# Substitutions in a nanobody designed against a Terrisporobacter aldoketomutase

The starting design was a 122-residue nanobody (VHH) that had no well-defined placement on its target, an aldoketomutase from Terrisporobacter. All structures were modeled rather than measured, so every effect on binding is a prediction.

Target sequence, possibly one domain of the protein: MKFQWTTIQVTNLDNSLKFYKDLLGMKISRVIEGGNHQIVMLGEDDDAKIELIPISTASKENLGNGVSIGIAFKQLDDLVEKIKSKNIPVVGPITPMPDIRFFFVNDPDGYTIQLLDE

Starting nanobody: QVQLVESGGGVVQAGGSLRLSCAASGSLSGINILAWYRQAPGNVRRLVAAIFTVYNDINYEDSVRGRFTISRDNAENTVSLQMNSLKPEDTAIYYCNVDENPFPGRETSGSWGQGTQVTVSS

Predicted starting complex, target first:
């Protein structure tokens, strides 16, 4: 059994790609043409993916509830400083155990990302 | 829904102290985040201090670490922020936030107070 992907609905695909691809450095693994918009999958070939599905009508107030996505990075401190340098709020470090730390950042739609060490 | 009322804001000289208090209309049991945010003119609302009960952790913004102390009183249903060695850059509207959701920084999540002004003069 393998966890394959998590799907999130986004209000603006370009803004989401600026966050996940350009800021966080995630790889586009697949682009799926669907009707009048694209669906984008992010992640390395052998990793679980984040699937971005653009929506036409959903309220921003309903997005991001009840879910957080943990992503591990090799150079976490450098990434956190990059995010802070772009005036994006970062919360942390949170250290629930001596060998675990992470930071919180919100994507453009209010999804909470936990940034962890690899 | 918990309603929140902040108090303790005001005008203070640089180097002074203020204590903000946030009274909740109901029990704070089951709350995963107890926090103070601030918003300076022309800026986004940012976390100042938070108690993350799920993680047994307290987080402070770097610029206030060692000067500010967040605390809670379950018997009084209050969250407080002791602010020492105040600087002009601490001038902002301070907002109390409580949230059953363990994920911080979401304006559509949890309960928010109306804010209390803190002004630090040089």
């Amino acid at each position: 059994m393998k966890f394959q992907w998590t799907t999130i609905q986004v209000t603006n695909l370009d803004n989401s790609l600026k966050f996940y691809k350009d800021l966080l450095g995630m790889k586009i693994s697949r682009v799926i043409e669907g009707g009048n918009h694209q669906i984008v999958m992010l992640g390395e070939d052998d990793d679980a993916k984040i699937e971005l599905i653009p929506i036409s009508t959903a309220s921003k107030e309903n997005l991001g509830n009840g879910v957080s996505i943990g992503i591990a990075f090799k150079q976490l401190d450098d990434l956190v400083e990059k995010i802070k340098s772009k005036n994006i709020p970062v919360v942390g470090p949170i250290t629930p155990m001596p060998d675990i730390r992470f930071f919180f950042v919100n994507d453009p739609d209010g999804y909470t990302i936990q940034l962890l060490d690899e | 829904q918990v309603q929140l009322v902040e108090s303790g804001g005001g005008v203070v000289q640089a180097g002074g102290s203020l204590r903000l208090s946030c009274a909740a209309s109901g029990s704070l049991s089951g709350i995963n985040i107890l926090a103070w945010y601030r918003q300076a003119p022309g800026n986004v609302r940012r976390l100042v201090a938070a108690i993350f009960t799920v993680y047994n952790d307290i987080n402070y913004e770097d610029s206030v670490r060692g000067r500010f102390t967040i605390s809670r009183d379950n018997a009084e249903n209050t969250v407080s922020l002791q602010m020492n060695s105040l600087k002009p850059e601490d001038t902002a509207i301070y907002y109390c936030n409580v949230d059953e959701n363990p994920f911080p920084g979401r304006e559509t999540s949890g309960s928010w107070g109306q804010g209390t002004q803190v002004t630090v003069s040089s």

Residues are numbered sequentially along each chain, not by an antibody scheme. Each candidate carried one substitution in the binder and was compared with the reference, the best design up to that point.

## D99N

Asp99, in CDR3, had no assignable contacts in the starting design. Replacing it with asparagine was expected to reduce affinity. The candidate also lacked a reliable placement, so no contact explained the cost of removing the charge, and the reference was kept.

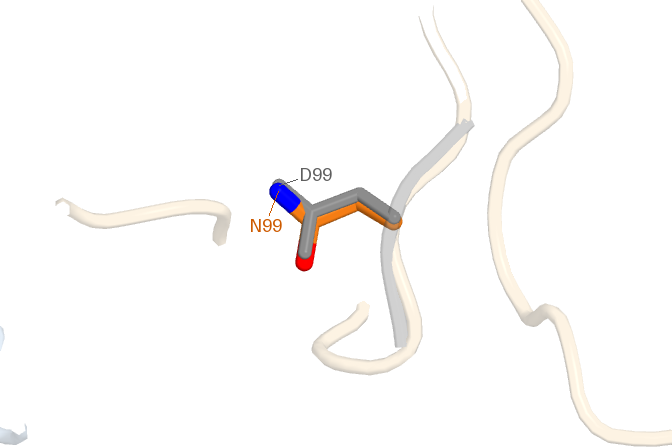
D99N, with the old binder laid onto the new pose and no target residue near enough to draw; close-ups show the old side chain in gray, the new one in orange and target residues in blue. Throughout, dashed lines are the polar contacts of just the one model drawn; the text counts only contacts that most of the models share.

## Y55E

The next candidate put glutamate in place of CDR2 residue Tyr55, whose partners were likewise undefined. Lower affinity was expected, and the substitution was dropped. With neither design settled on the target, the loss of the aromatic ring could not be tied to a particular interaction.

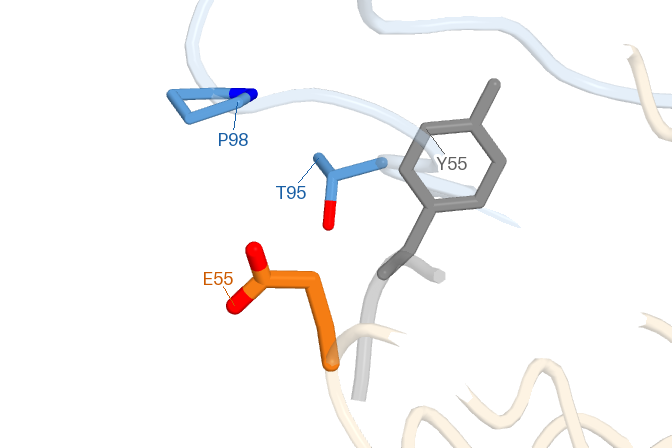
Y55E near target Thr95 and Pro98, with the old binder laid onto the new pose.

## N59F

Asn59, another CDR2 residue without established contacts, became phenylalanine. This substitution was expected to enhance affinity, and the candidate became the reference. The binder now adopted a defined position, with Phe59 resting against Val91 and Gly92 in a target loop. A flat, nonpolar ring probably suited this spot because it could cover the valine and lie close to the backbone at the glycine.

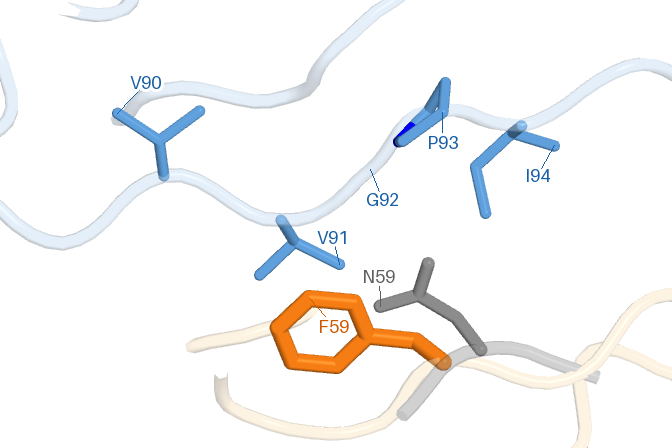
N59F beside the target segment from Val90 to Ile94.

## F59M

Methionine was then tried in place of the Phe59 ring that covered target Val91 and Gly92. It was expected to reduce affinity sharply, and Phe59 stayed. The binder no longer had a dependable position. Methionine is hydrophobic but narrow and flexible, which suggested that the site needed the shape of the ring as well as its nonpolar character.

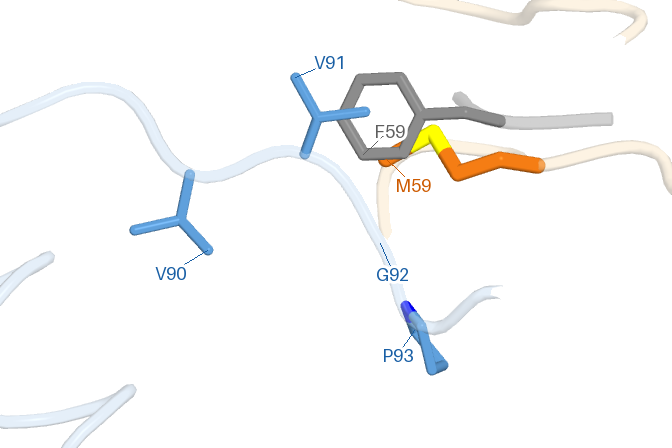
F59M with target Val90, Val91, Gly92 and Pro93.

## F103I

In CDR3, Phe103 lay against Val67 and Ser68 of a target loop and Thr112 of a strand. Changing it to isoleucine was expected to reduce affinity greatly, so the reference stood. No new contacts could be trusted. The shorter, branched side chain may have been unable to span the loop and the strand.

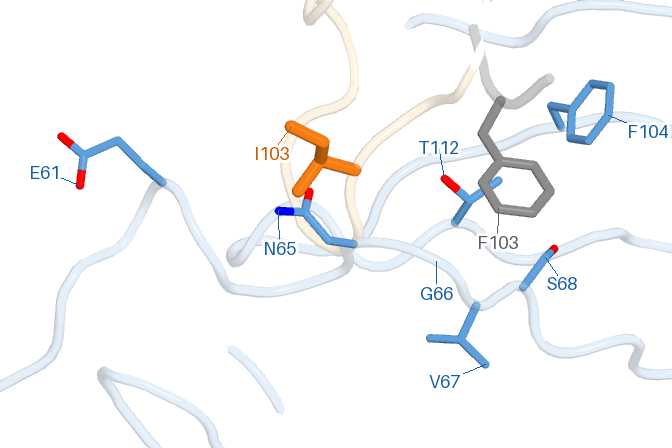
F103I laid onto the earlier design's pose, with target residues including Val67, Ser68, Phe104 and Thr112.

## D57M

Asp57, in CDR2, formed a hydrogen bond to the backbone of target Thr95 and was exchanged for methionine. A large reduction in affinity was expected, and the candidate was set aside. Its placement was uncertain. Methionine is a poor hydrogen-bond acceptor and probably could not replace the carboxylate as a partner for the target backbone.

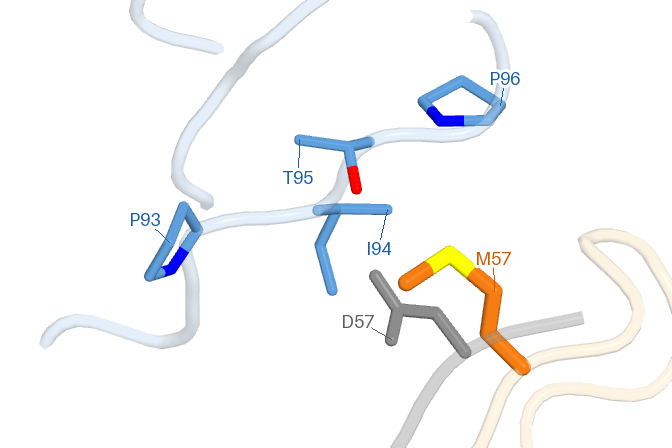
D57M next to target Pro93, Ile94, Thr95 and Pro96.

## Y55P

In the reference, binder Tyr55 sat in a hydrophobic patch formed by target Ile94, Pro96, Phe102 and Phe104. Proline at this position was expected to reduce affinity severely and was not retained. The model lost its defined binding geometry. Proline's small ring would leave much of the patch uncovered, and it might also have distorted CDR2.

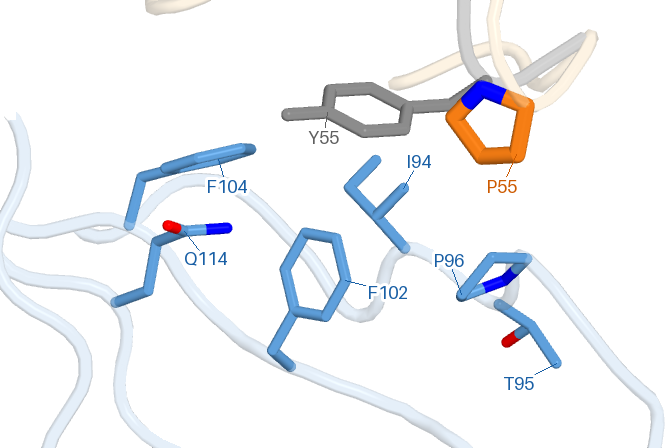
Y55P with target residues including Ile94, Pro96, Phe102 and Phe104.

## F52W

Phe52 of CDR2, which touched target Val91 and Ile94, was enlarged to tryptophan. Affinity was expected to fall steeply, and Phe52 was kept. The candidate could not be placed reliably. Because both residues are aromatic, size was a plausible cause: the indole may not have fitted where the phenyl ring did.

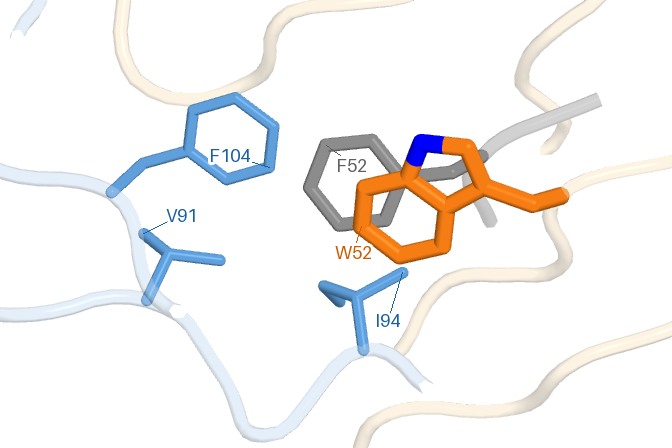
F52W facing target Val91, Ile94 and Phe104.

## D57P

Proline replaced Asp57, the binder's hydrogen-bond partner for the backbone of target Thr95. This was expected to reduce affinity markedly, leaving the reference unchanged. No dependable complex emerged. Proline and methionine differ greatly in shape, but neither offers a good side-chain acceptor, so the missing hydrogen bond was the simplest explanation for both results.

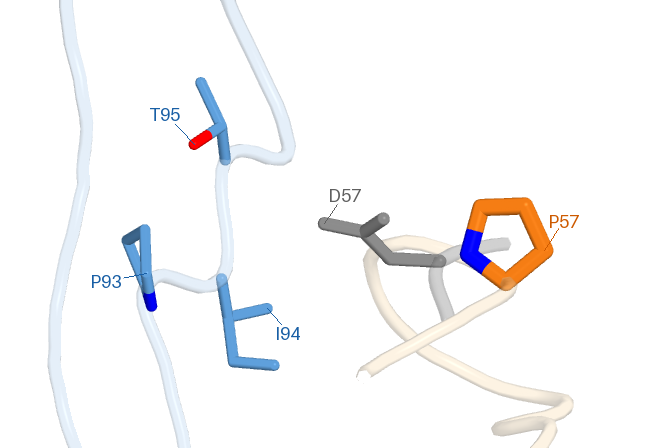
D57P alongside target Pro93, Ile94 and Thr95.

## P102Y

Pro102, in CDR3, only grazed target Phe104 and was changed to tyrosine. The expected effect was a large drop in affinity, and proline was retained. The binder's position became uncertain. Losing so slight a contact hardly explained the result; proline may have helped shape CDR3, or tyrosine may have been too bulky.

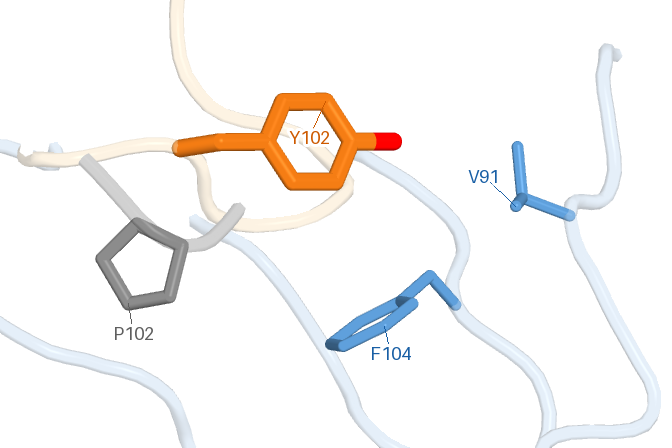
P102Y laid onto the earlier design's pose, with target Val91 and Phe104.

## F103T

Threonine was substituted for binder Phe103, the ring adjoining target Val67, Ser68 and Thr112. It was expected to reduce affinity substantially and was not adopted. The model gave no reliable contacts. Small and partly polar, threonine probably covered too little of the site, as isoleucine may have done.

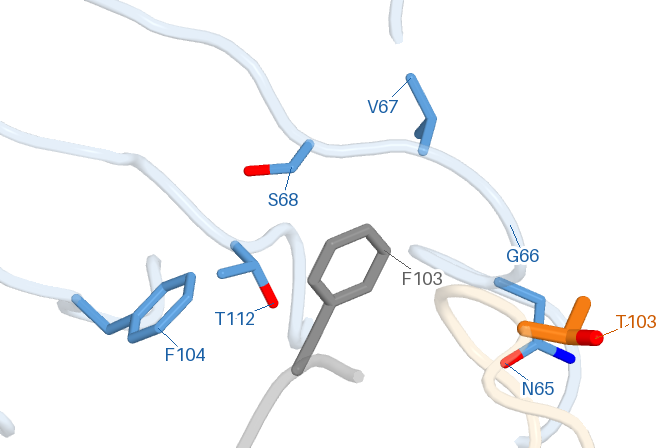
F103T laid onto the earlier design's pose, with target residues including Val67, Ser68 and Thr112.

## F59L

Leucine took the place of binder Phe59 over target Val91 and Gly92. Much lower affinity was expected, so phenylalanine remained. As with asparagine and methionine, the binder found no settled position. The comparison suggested that a broad, planar face matched this loop better than either a polar or an aliphatic side chain.

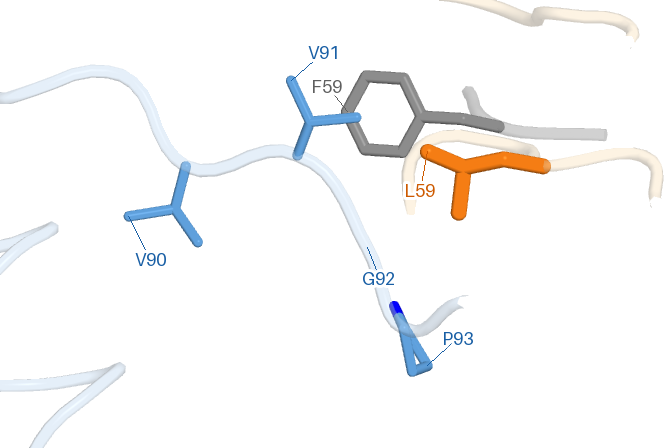
F59L against the target segment from Val90 to Pro93.

## F103M

Binder Phe103, in contact with target Val67, Ser68 and Thr112, was next changed to methionine. The candidate was expected to lose a great deal of affinity and did not displace the reference. Its placement was again unresolved. Methionine reaches farther than isoleucine or threonine, so length alone seemed insufficient without the breadth and rigidity of a ring.

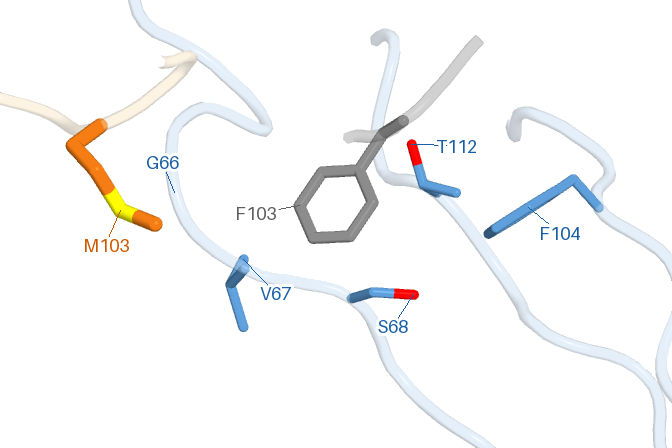
F103M laid onto the earlier design's pose, with target Gly66, Val67, Ser68, Phe104 and Thr112.

## Y55V

Valine replaced binder Tyr55 at the patch of target Ile94, Pro96, Phe102 and Phe104. This substitution was expected to reduce affinity strongly, and tyrosine was kept. The complex became ill-defined. Valine is nonpolar and lacks proline's backbone constraint, so the absence of the large aromatic surface was the likeliest cause, consistent with the earlier glutamate result.

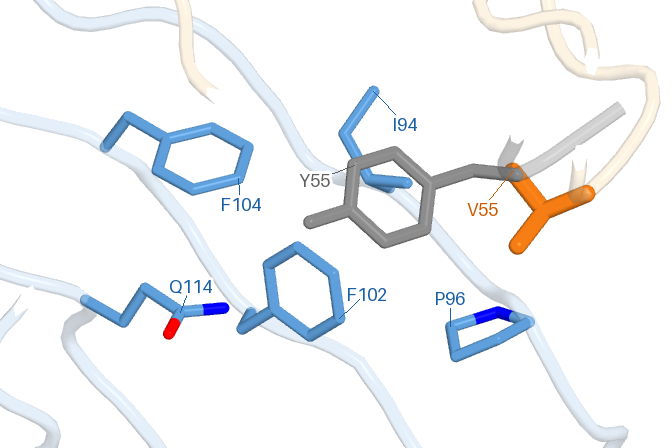
Y55V with target Ile94, Pro96, Phe102, Phe104 and Gln114.

## F103L

Leucine was tested in place of binder Phe103, between the target's Val67–Ser68 loop and Thr112. A pronounced reduction in affinity was expected, and the reference held. This candidate, too, lacked a credible placement. Together with isoleucine, threonine and methionine, leucine pointed to a preference for an aromatic ring, although no other aromatic residue was tried here.

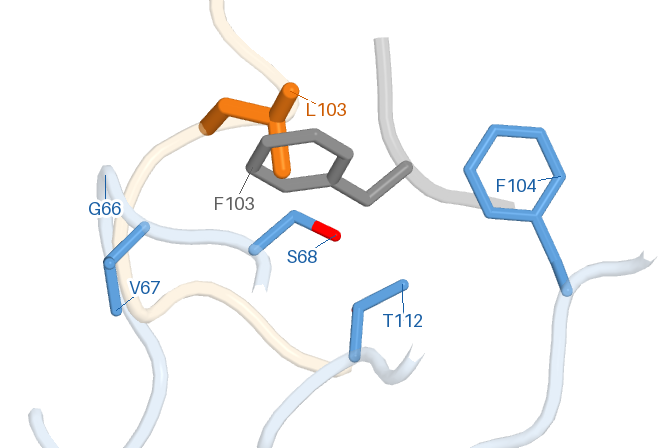
F103L laid onto the earlier design's pose, with target residues including Val67, Ser68 and Thr112.

## G105Y

Gly105, in CDR3, made only marginal contact with target Asn106 and was replaced by tyrosine. The substitution was expected to enhance affinity greatly, and this candidate, which also carried N59F, became the reference.

Tyr105 lay against target Pro89 and Val91. Elsewhere, binder Phe52 and Phe103 both gained contact with target Phe104, while a hydrogen bond from the backbone of binder Pro104 to target Asn106 was lost. The new ring probably covered nonpolar surface that glycine had left open and helped seat the neighboring residues, outweighing the lost bond.

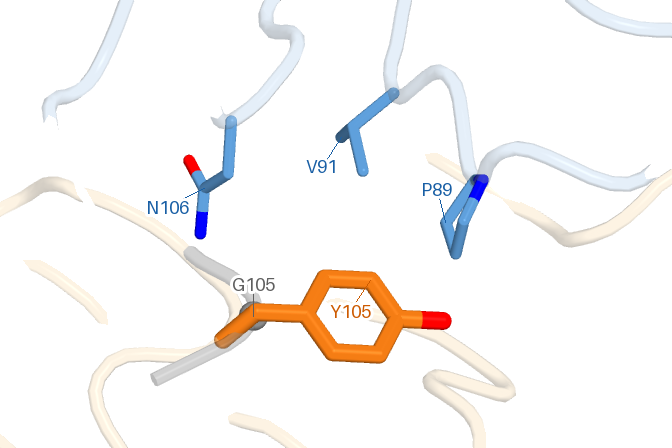
G105Y with target Pro89, Val91 and Asn106.

## R106K

Arg106, in CDR3, touched target Gly64 and formed hydrogen bonds with Asn65 and the backbones of Leu63 and Gly110. Exchanging it for lysine was expected to leave affinity essentially unchanged, and arginine was kept. Lys106 bonded to Thr112 and the backbones of Gly64 and Gly110. Either long, positively charged donor apparently found suitable acceptors in this polar region.

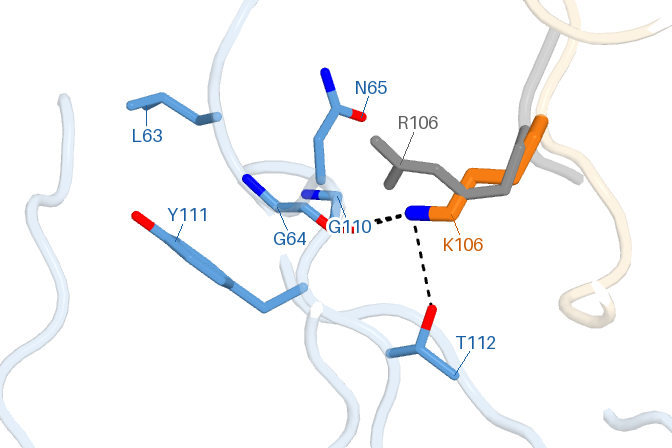
R106K among target residues including Leu63, Gly64, Asn65, Gly110 and Thr112.

## T53P

Thr53, in CDR2, had no persistent contact with the target and was changed to proline. This was expected to enhance affinity, and the candidate became the reference. Pro53 made no lasting contact either, so direct interactions did not explain the gain. Proline may have stiffened the loop carrying binder Phe52 and Tyr55 in a favorable shape.

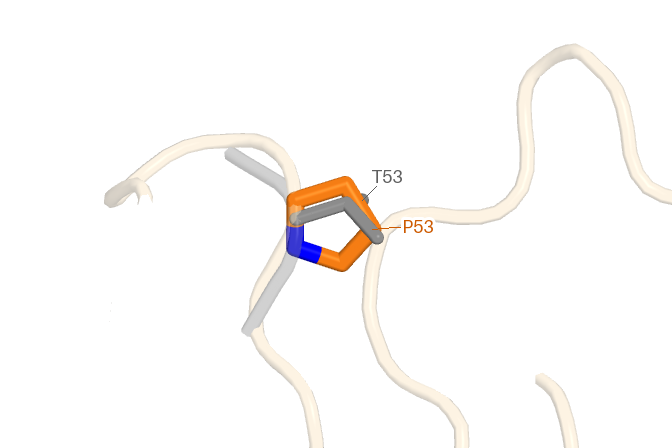
T53P, with no target residue close enough to be drawn.

## The final design

The best design combined N59F, G105Y and T53P. It had a confidently modeled interface and was expected to bind far more tightly than the starting design.

Final nanobody: QVQLVESGGGVVQAGGSLRLSCAASGSLSGINILAWYRQAPGNVRRLVAAIFPVYNDIFYEDSVRGRFTISRDNAENTVSLQMNSLKPEDTAIYYCNVDENPFPYRETSGSWGQGTQVTVSS

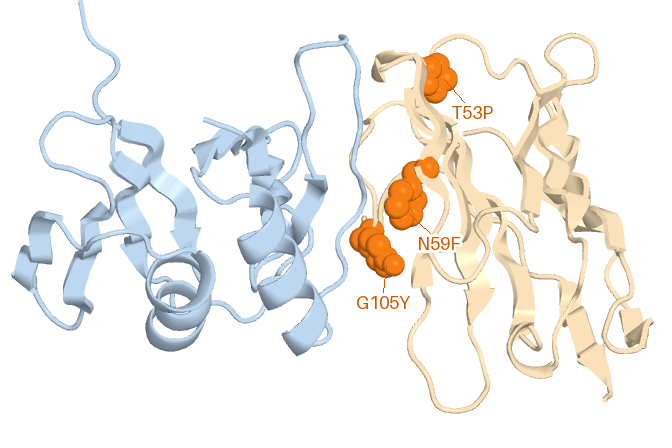
The whole final complex, with the target in pale blue, the binder in pale orange and side chains that differ from the start as orange spheres.

## What the predictions favored at this target

The predictions favored aromatic side chains spread over a largely nonpolar surface centered on target Val91, Ile94 and Phe104. From CDR2, Phe52 met all of these, Phe59 covered Val91 and Gly92, and Tyr55 occupied the patch of Ile94, Pro96, Phe102 and Phe104. From CDR3, Phe103 bridged Val67, Ser68, Phe104 and Thr112, while Tyr105 covered Pro89 and Val91.

Polar contacts bordered this core. Binder position 57 favored a hydrogen-bond acceptor such as aspartate for the backbone of target Thr95, and position 106 accepted arginine or lysine near target Gly64. The backbone of binder Tyr105 bonded to target Asn106. Binder Pro104 touched target Val91 and Phe104, and in the framework Arg46 met Pro89, Leu47 met Val91 and Asp62 formed a salt bridge with Lys84, but these binder positions were never varied.

Proline was favored at binder positions 53 and 102, possibly for loop shape, but not at 55 or 57, where it removed a contacting side chain. The predictions argued against replacing the rings at 55, 59 or 103 with nonaromatic residues, even hydrophobic ones, against giving up the acceptor at 57, and against enlarging Phe52 to tryptophan.